Client: The target is cathepsin X from Rhabditomorpha: MIPTCFFSECDPYNRCGSCWPGECFSIRNYTLYKVSEYGSVRGYEKMKAEIYHKGPIACGIAATKAFETYAGGIYKEVTDEDIDHIISVHGWGVDHETGVEYWIGRNSWGQPWGENGWFKVVTSQYKNAGSKYNLKIEEDCVWADPIV

The starting minibinder is: HRRITRVRSFMKIFRLPNDDDDDDVRLFVILFITFIYDDGSEEIVLVLPTITFPPGMTSVSFSFPIDGYTVRVTIFRDLETGEYSRRIEATEDS

The two are predicted to dock like this:
């Protein structure tokens, strides 16, 4: 087996070049699942429909410095940062005292962060402002149907 | 014995937070690979590696078996642009 190269922009089966020995690093652990289908979903209504019918979805967020210190409650923040982090969205709820709707998410920063590793962030319905306050959580989600 | 004729993939990469004293780049990767066979059938796998790039390293690879093949995945990073790419090679087992 010839070591693989830097930068491959070719079809996955055709190599564009070669990798010099010592410039590649191998890993041995990974998780593999067979799936029957996968897709992208974005937007408030389609996210709700997908979560309701098929369960949690994976969504990108803009993981801001301020969000790193989130310790509970319904989060809202205005930011220009791009999506750079992935979380799972499991559902939504409404705060009965304020009427504010929020997504229920699970983060990968451990149980001390947030609400035992969970968080709540406003939906695009907050102030009818779209992605302005919600870390862009509605803009880039993916789902998959596993084969068991 | 059906044979792979084409491979497609779709990848999303997210950077995980580092420990304070750790210079490694740690990634969570969502990788869908579609294998297209000579009988026209397709098979889709989802691969969820957590990848660590030590300082200065520009590629990381791993392999897994599927139906008479060994599939090698290499993920590259471009240190100048910060962009990632992938190569997927399927080699028939002897």

Consultant: Every structure and outcome here is computed rather than measured, with each substitution judged by its predicted effect on the interface.

Client: Give me a call on V45I in the binder: keep, cut, or indifferent?

Consultant: Indifferent; predicted binding is flat. Position 45 lies in the binder's third strand, which pairs with a target strand. Valine rests against target L32, and the longer isoleucine also reaches K34 as the binder settles a little differently. The extra reach brings no apparent benefit, so the starting design remains the current lead.

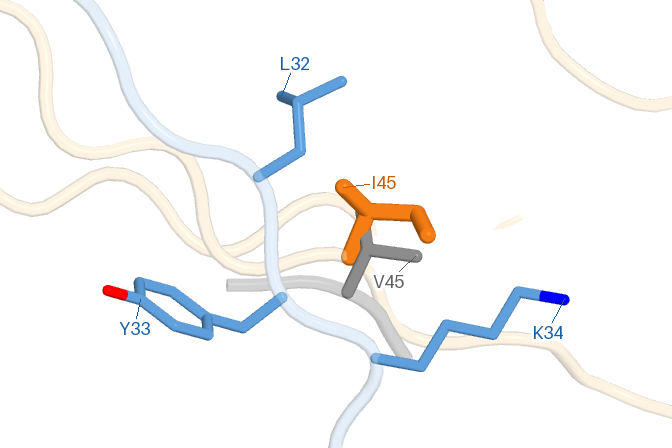
V45I beside target L32, Y33 and K34, with the old side chain gray, the new one orange and target residues blue. Each close-up shows one of several predicted models, with close polar atoms joined by dashes; the discussion ignores those that don't recur across predictions.

Client: Does the design with F14Q, F32M, L48Y and D67Q hold on to the target more tightly?

Consultant: Seemingly not; its predicted grip loosens drastically, and no reliable bound arrangement emerges. In the current lead, F14 lies against target H85 and I86, F32 against Y38 and A144, and L48 against Y33, while D67 only grazes K34. Removing both aromatic rings could strip away important nonpolar contact, but this design cannot single out a cause.

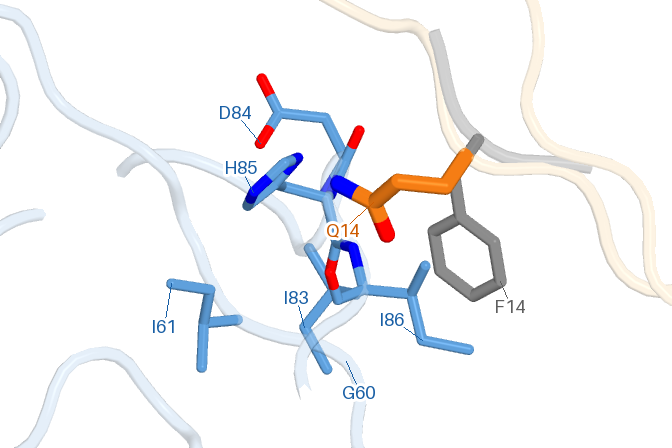
F14Q, laid onto the earlier design's pose, near target G60, I61 and I83 to I86.

Client: Will the target be bound less tightly after F32M alone?

Consultant: Yes, less tightly, by the prediction. From the second strand, phenylalanine spans target Y38 and A144. Methionine keeps Y38 but loses A144, and the binder shifts. A broad, flat ring probably fills this spot better than a flexible chain, so F32 stays.

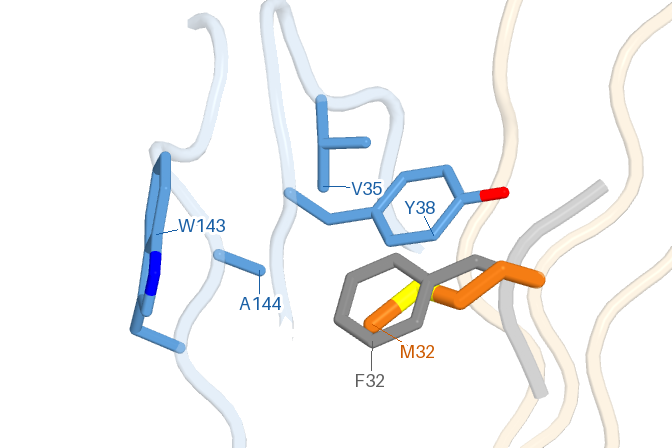
F32M with target V35, Y38, W143 and A144.

Client: What about F32I: keep, cut, or indifferent?

Consultant: Cut; predicted binding worsens sharply, and the binder can no longer be placed with confidence. Isoleucine is nonpolar and suits strands, but it is shorter and branches near the backbone. I infer that bridging target Y38 and A144 takes phenylalanine's shape as well as its greasiness.

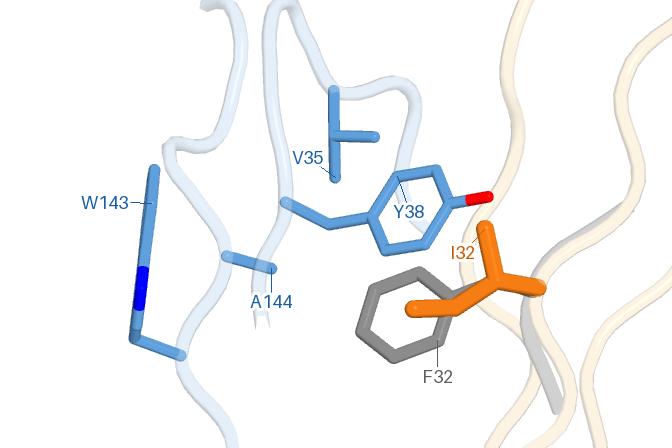
F32I with target V35, Y38, W143 and A144.

Client: Do F28I, F62M, D78I and I88L together give a tighter hold?

Consultant: Seemingly not; the modelled grip stays similar. Binder I28 still meets target I86, and M62, in the fourth strand, still meets I27 and Y30, so these spots appear to accept other nonpolar shapes. Position 78 stays off the interface, and L88 just brushes target S8. The binder moves, its V47 leaves target Y30, and the current lead stands.

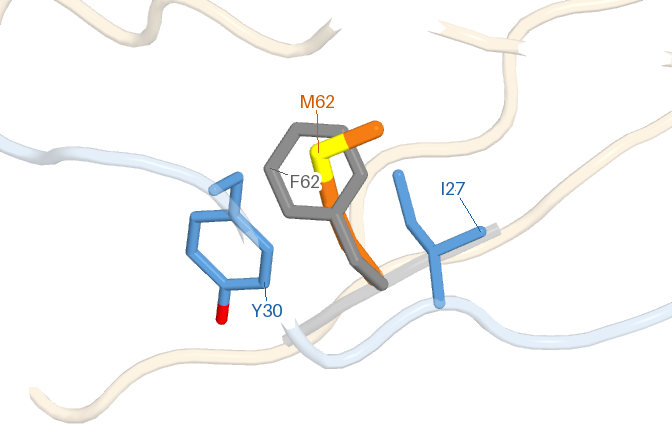
F62M with target I27 and Y30.

Client: Will the target be bound less tightly after I44F, F76M, S85R and A90E?

Consultant: Yes, weaker binding is predicted. Only position 44 has steady target contact. Phenylalanine there keeps the backbone hydrogen bond to target V35 and the contacts with V35 and Y38, and adds S36. The repositioned binder also gains contacts with target Y38, F25 and E23, while its V47 loses Y30. These contacts don't explain the decline, and none of the substitutions is kept.

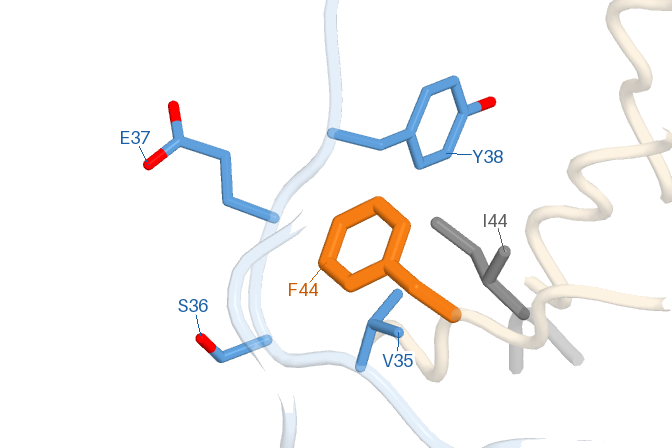
I44F with target V35, S36, E37 and Y38.

Client: Give me a call on F14L, I30L, L46F and E89R.

Consultant: Cut; predicted binding falls steeply, leaving no trustworthy pose. In the current lead, F14 and I30 both lean on target I86, L46 pairs with and rests against Y33, and E89 has no lasting contact. The first three replacements stay nonpolar, so altered shape may be the trouble, though the cause isn't isolated.

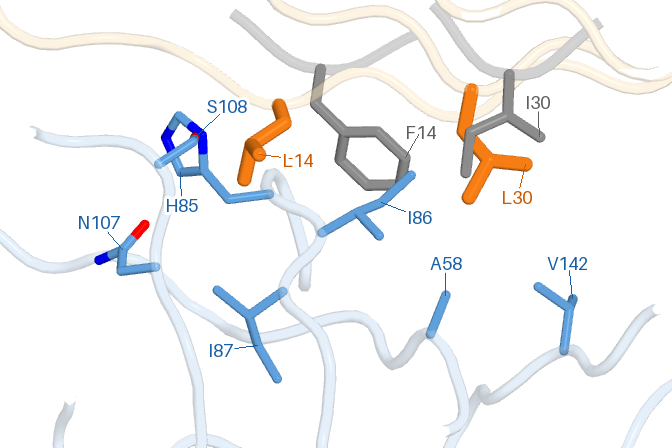
F14L and I30L with target A58, H85, I86, I87, N107, S108 and V142.

Client: Does the V60G variant hold on to the target more tightly?

Consultant: Seemingly yes, and the predicted gain is large. In the fourth strand, valine presses on target F25, whereas glycine only skims C24, F25 and I27. The binder resettles, bringing its I51 against target F25 and I27 and its F53 against F25, although its F64 leaves Y30. Removing the side chain probably makes room for these neighbors to close around the target loop. This becomes the current lead.

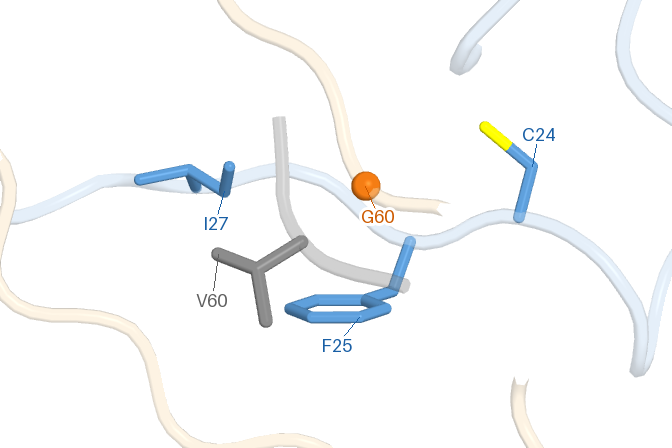
V60G with target C24, F25 and I27.

Client: Will the target be bound less tightly after adding F14Y, P49A, S59A and I66N?

Consultant: No, more tightly, according to the prediction. In the first strand, F14 touches target G60, I83 and I86. Tyrosine lies along I83, D84, H85 and I86, and its hydroxyl allows a hydrogen bond to D140. Binder A49 sits more fully against target Y30 than proline does, A59 preserves a backbone bond to F25, and N66 grazes K34.

Along the third strand, L46 gains target V35 and T50 gains N29, while V47 loses Y30. The tyrosine bond and the removal of proline from a pairing strand are both plausible contributors, but I can't separate them. All four substitutions join the current lead.

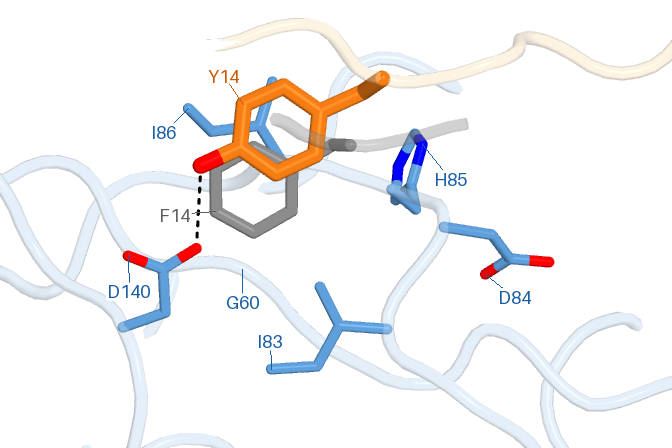
F14Y with target G60, I83, D84, H85, I86 and D140.

Client: Keep, cut, or indifferent on K12V?

Consultant: Cut; computed binding worsens. Lysine, in the first strand, forms a salt bridge with target D140 and lies against V142. The short, uncharged valine hardly reaches either. Although binder Y14 picks up target G60, this site seems to need lysine's length and positive charge.

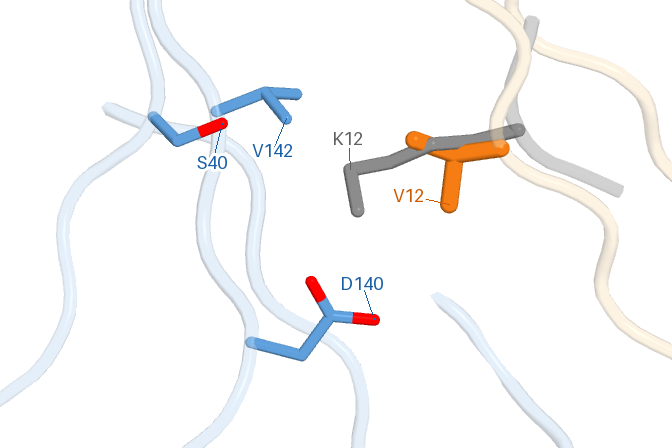
K12V with target S40, D140 and V142.

Client: Does the design with R15H, I44Y, V47Q and I51R hold on more tightly?

Consultant: Seemingly not; its predicted grip is far weaker, with no dependable placement on the target. In the current lead, R15 only brushes target D84, but I44 meets V35 and Y38, V47 meets L32, and I51 meets F25 and I27. Putting larger, more polar groups at those third-strand sites may spoil the nonpolar fit, though their individual effects are unknown.

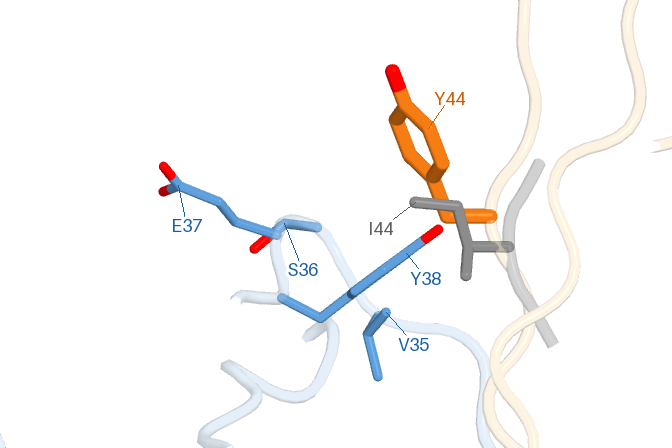
I44Y with target V35, S36, E37 and Y38.

Client: Will the target be bound less tightly after Y14L, R15A, T52S and E89D?

Consultant: Yes, less tightly in the prediction. Leucine at 14 keeps target I83, D84 and I86, but loses H85 and the hydrogen bond to D140. The other three positions make only glancing contacts before and after. That makes the lost tyrosine the likeliest explanation, without proving it, and the current lead stays.

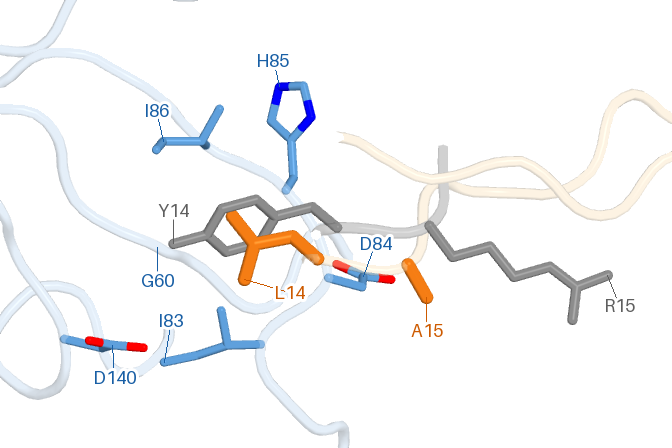
Y14L and R15A with target G60, I83, D84, H85, I86 and D140.

Client: What is your call on V45Y, L46F, L48S and G60M?

Consultant: Cut; predicted binding is much worse. Binder Y45 retains target L32 and K34, and the backbone bonds at 46 and 48 survive. However, F46 loses target V35, and S48 trades contact with Y33 for a hydrogen bond to T31. M60 lies against target F25 and I27, while in the shifted complex binder I51 and F53 lose F25 and V47 loses L32. This fits the idea that bulk at 60 crowds out its neighbors, though the thinner third-strand packing may matter too.

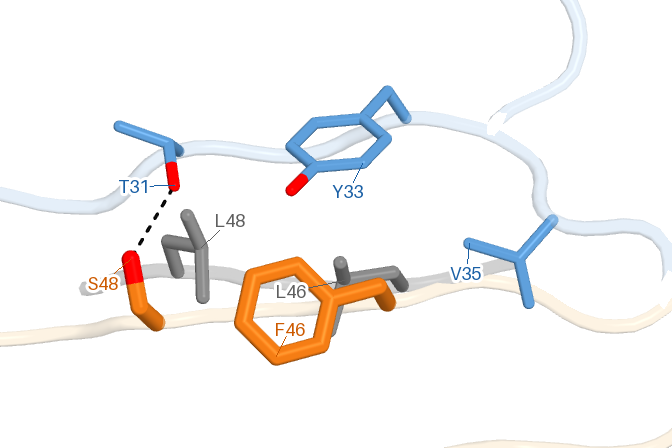
L46F and L48S with target T31, Y33 and V35.

Client: Do K12H, I30W, F32L and T50Y tighten the hold?

Consultant: Seemingly not; the modelled grip loosens greatly. Binder H12 keeps target V142 but loses the D140 salt bridge, W30 moves from I86 to V142, and L32 keeps Y38 without reaching A144. Y50 preserves the contacts with target N29. The losses at 12 and 32 echo the single substitutions there, so both probably contribute.

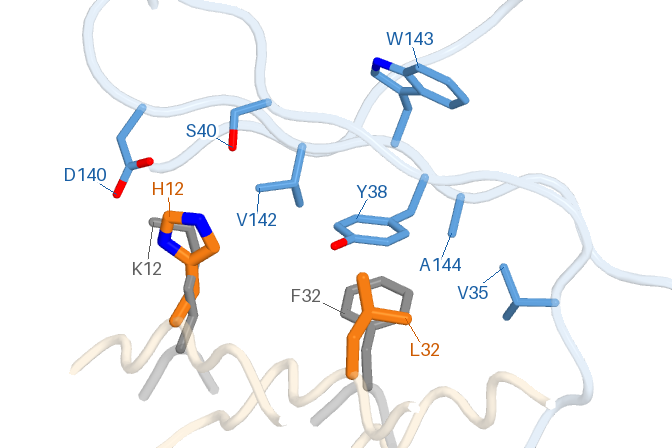
K12H and F32L with target V35, Y38, S40, D140, V142, W143 and A144.

Client: Will the target be bound less tightly after F62L?

Consultant: No, about equally tightly, as predicted for this pair of designs. Leucine touches target I27 and Y30 just as phenylalanine does. As with methionine earlier, nonpolar bulk seems sufficient here without a ring. With no clear gain, the current lead keeps F62.

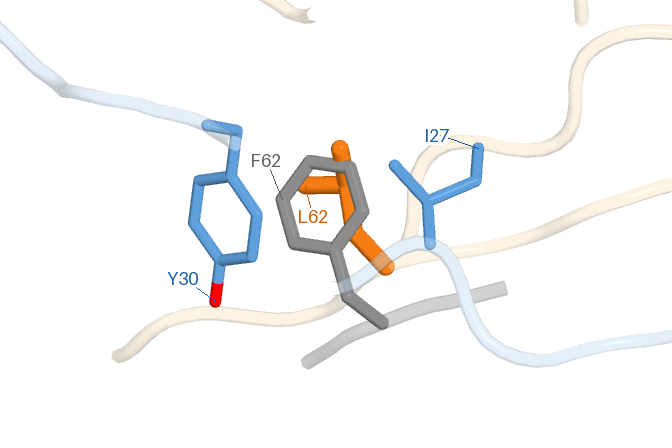
F62L with target I27 and Y30.

Client: Keep, cut, or indifferent on E43Q, I51T, F53M and F62Y?

Consultant: Indifferent; predicted binding is essentially level. Binder Q43 gives up the salt bridge to target K34, while T51, M53 and Y62 keep their partners among F25, I27 and Y30. Elsewhere, binder R15 gains a salt bridge to target D84, V47 regains Y30, A59 meets C24, and T50 loses its packing against N29. Gains may offset losses, and the current lead is unchanged.

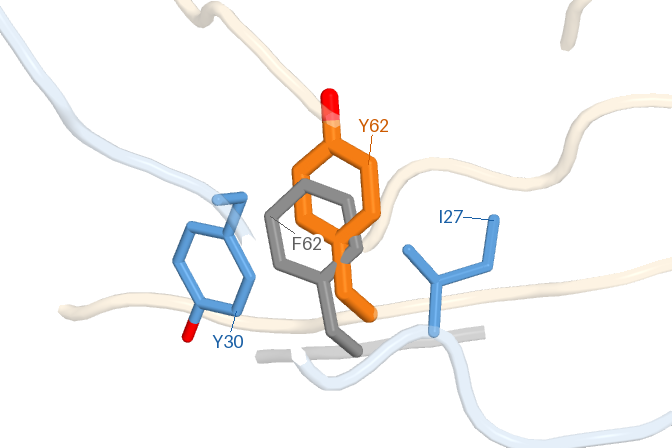
F62Y with target I27 and Y30.

Client: Which design comes out best overall?

Consultant: The one carrying F14Y, P49A, S59A, V60G and I66N. It has a confidently modelled interface and is predicted to bind far better than the start: HRRITRVRSFMKIYRLPNDDDDDDVRLFVILFITFIYDDGSEEIVLVLATITFPPGMTAGSFSFPNDGYTVRVTIFRDLETGEYSRRIEATEDS

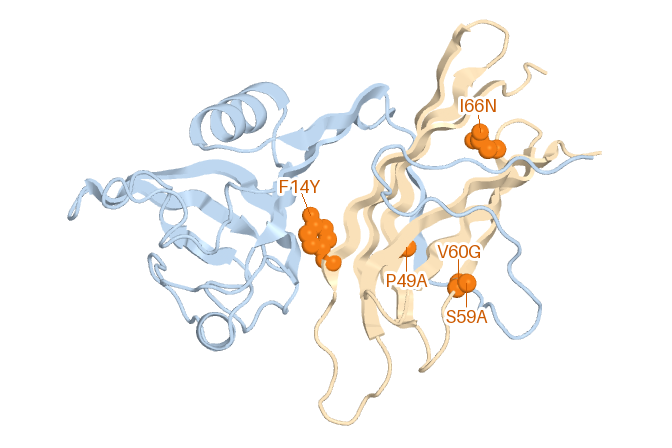
The whole final complex, with the target pale blue, the binder pale orange and side chains that differ from the start as orange spheres.

Client: What does this target want from a binder?

Consultant: The predictions favor backbone pairing from binder positions 44, 46, 48 and 50 to target V35, Y33, T31 and N29, with medium-sized nonpolar side chains at 44 through 48. Binder 59, 61 and 63 add backbone bonds along target F25 to Y30.

The best-supported side chains are phenylalanine at 32, spanning target Y38 and A144; lysine at 12, pairing with D140; and glycine at 60, apparently letting binder 51 and 53 close on target F25. Tyrosine at 14 also looks favorable, though it is never changed alone, with binder 28 and 30 giving nonpolar support against target I86. Position 62 tolerates several large, mostly nonpolar residues, and 45 accepts valine or isoleucine.

The predictions argue against replacing the ring at 32 with an aliphatic chain, losing the charge at 12, or adding bulk at 60. More tentatively, they disfavor leucine or glutamine at 14 and polar replacements at 47 and 48.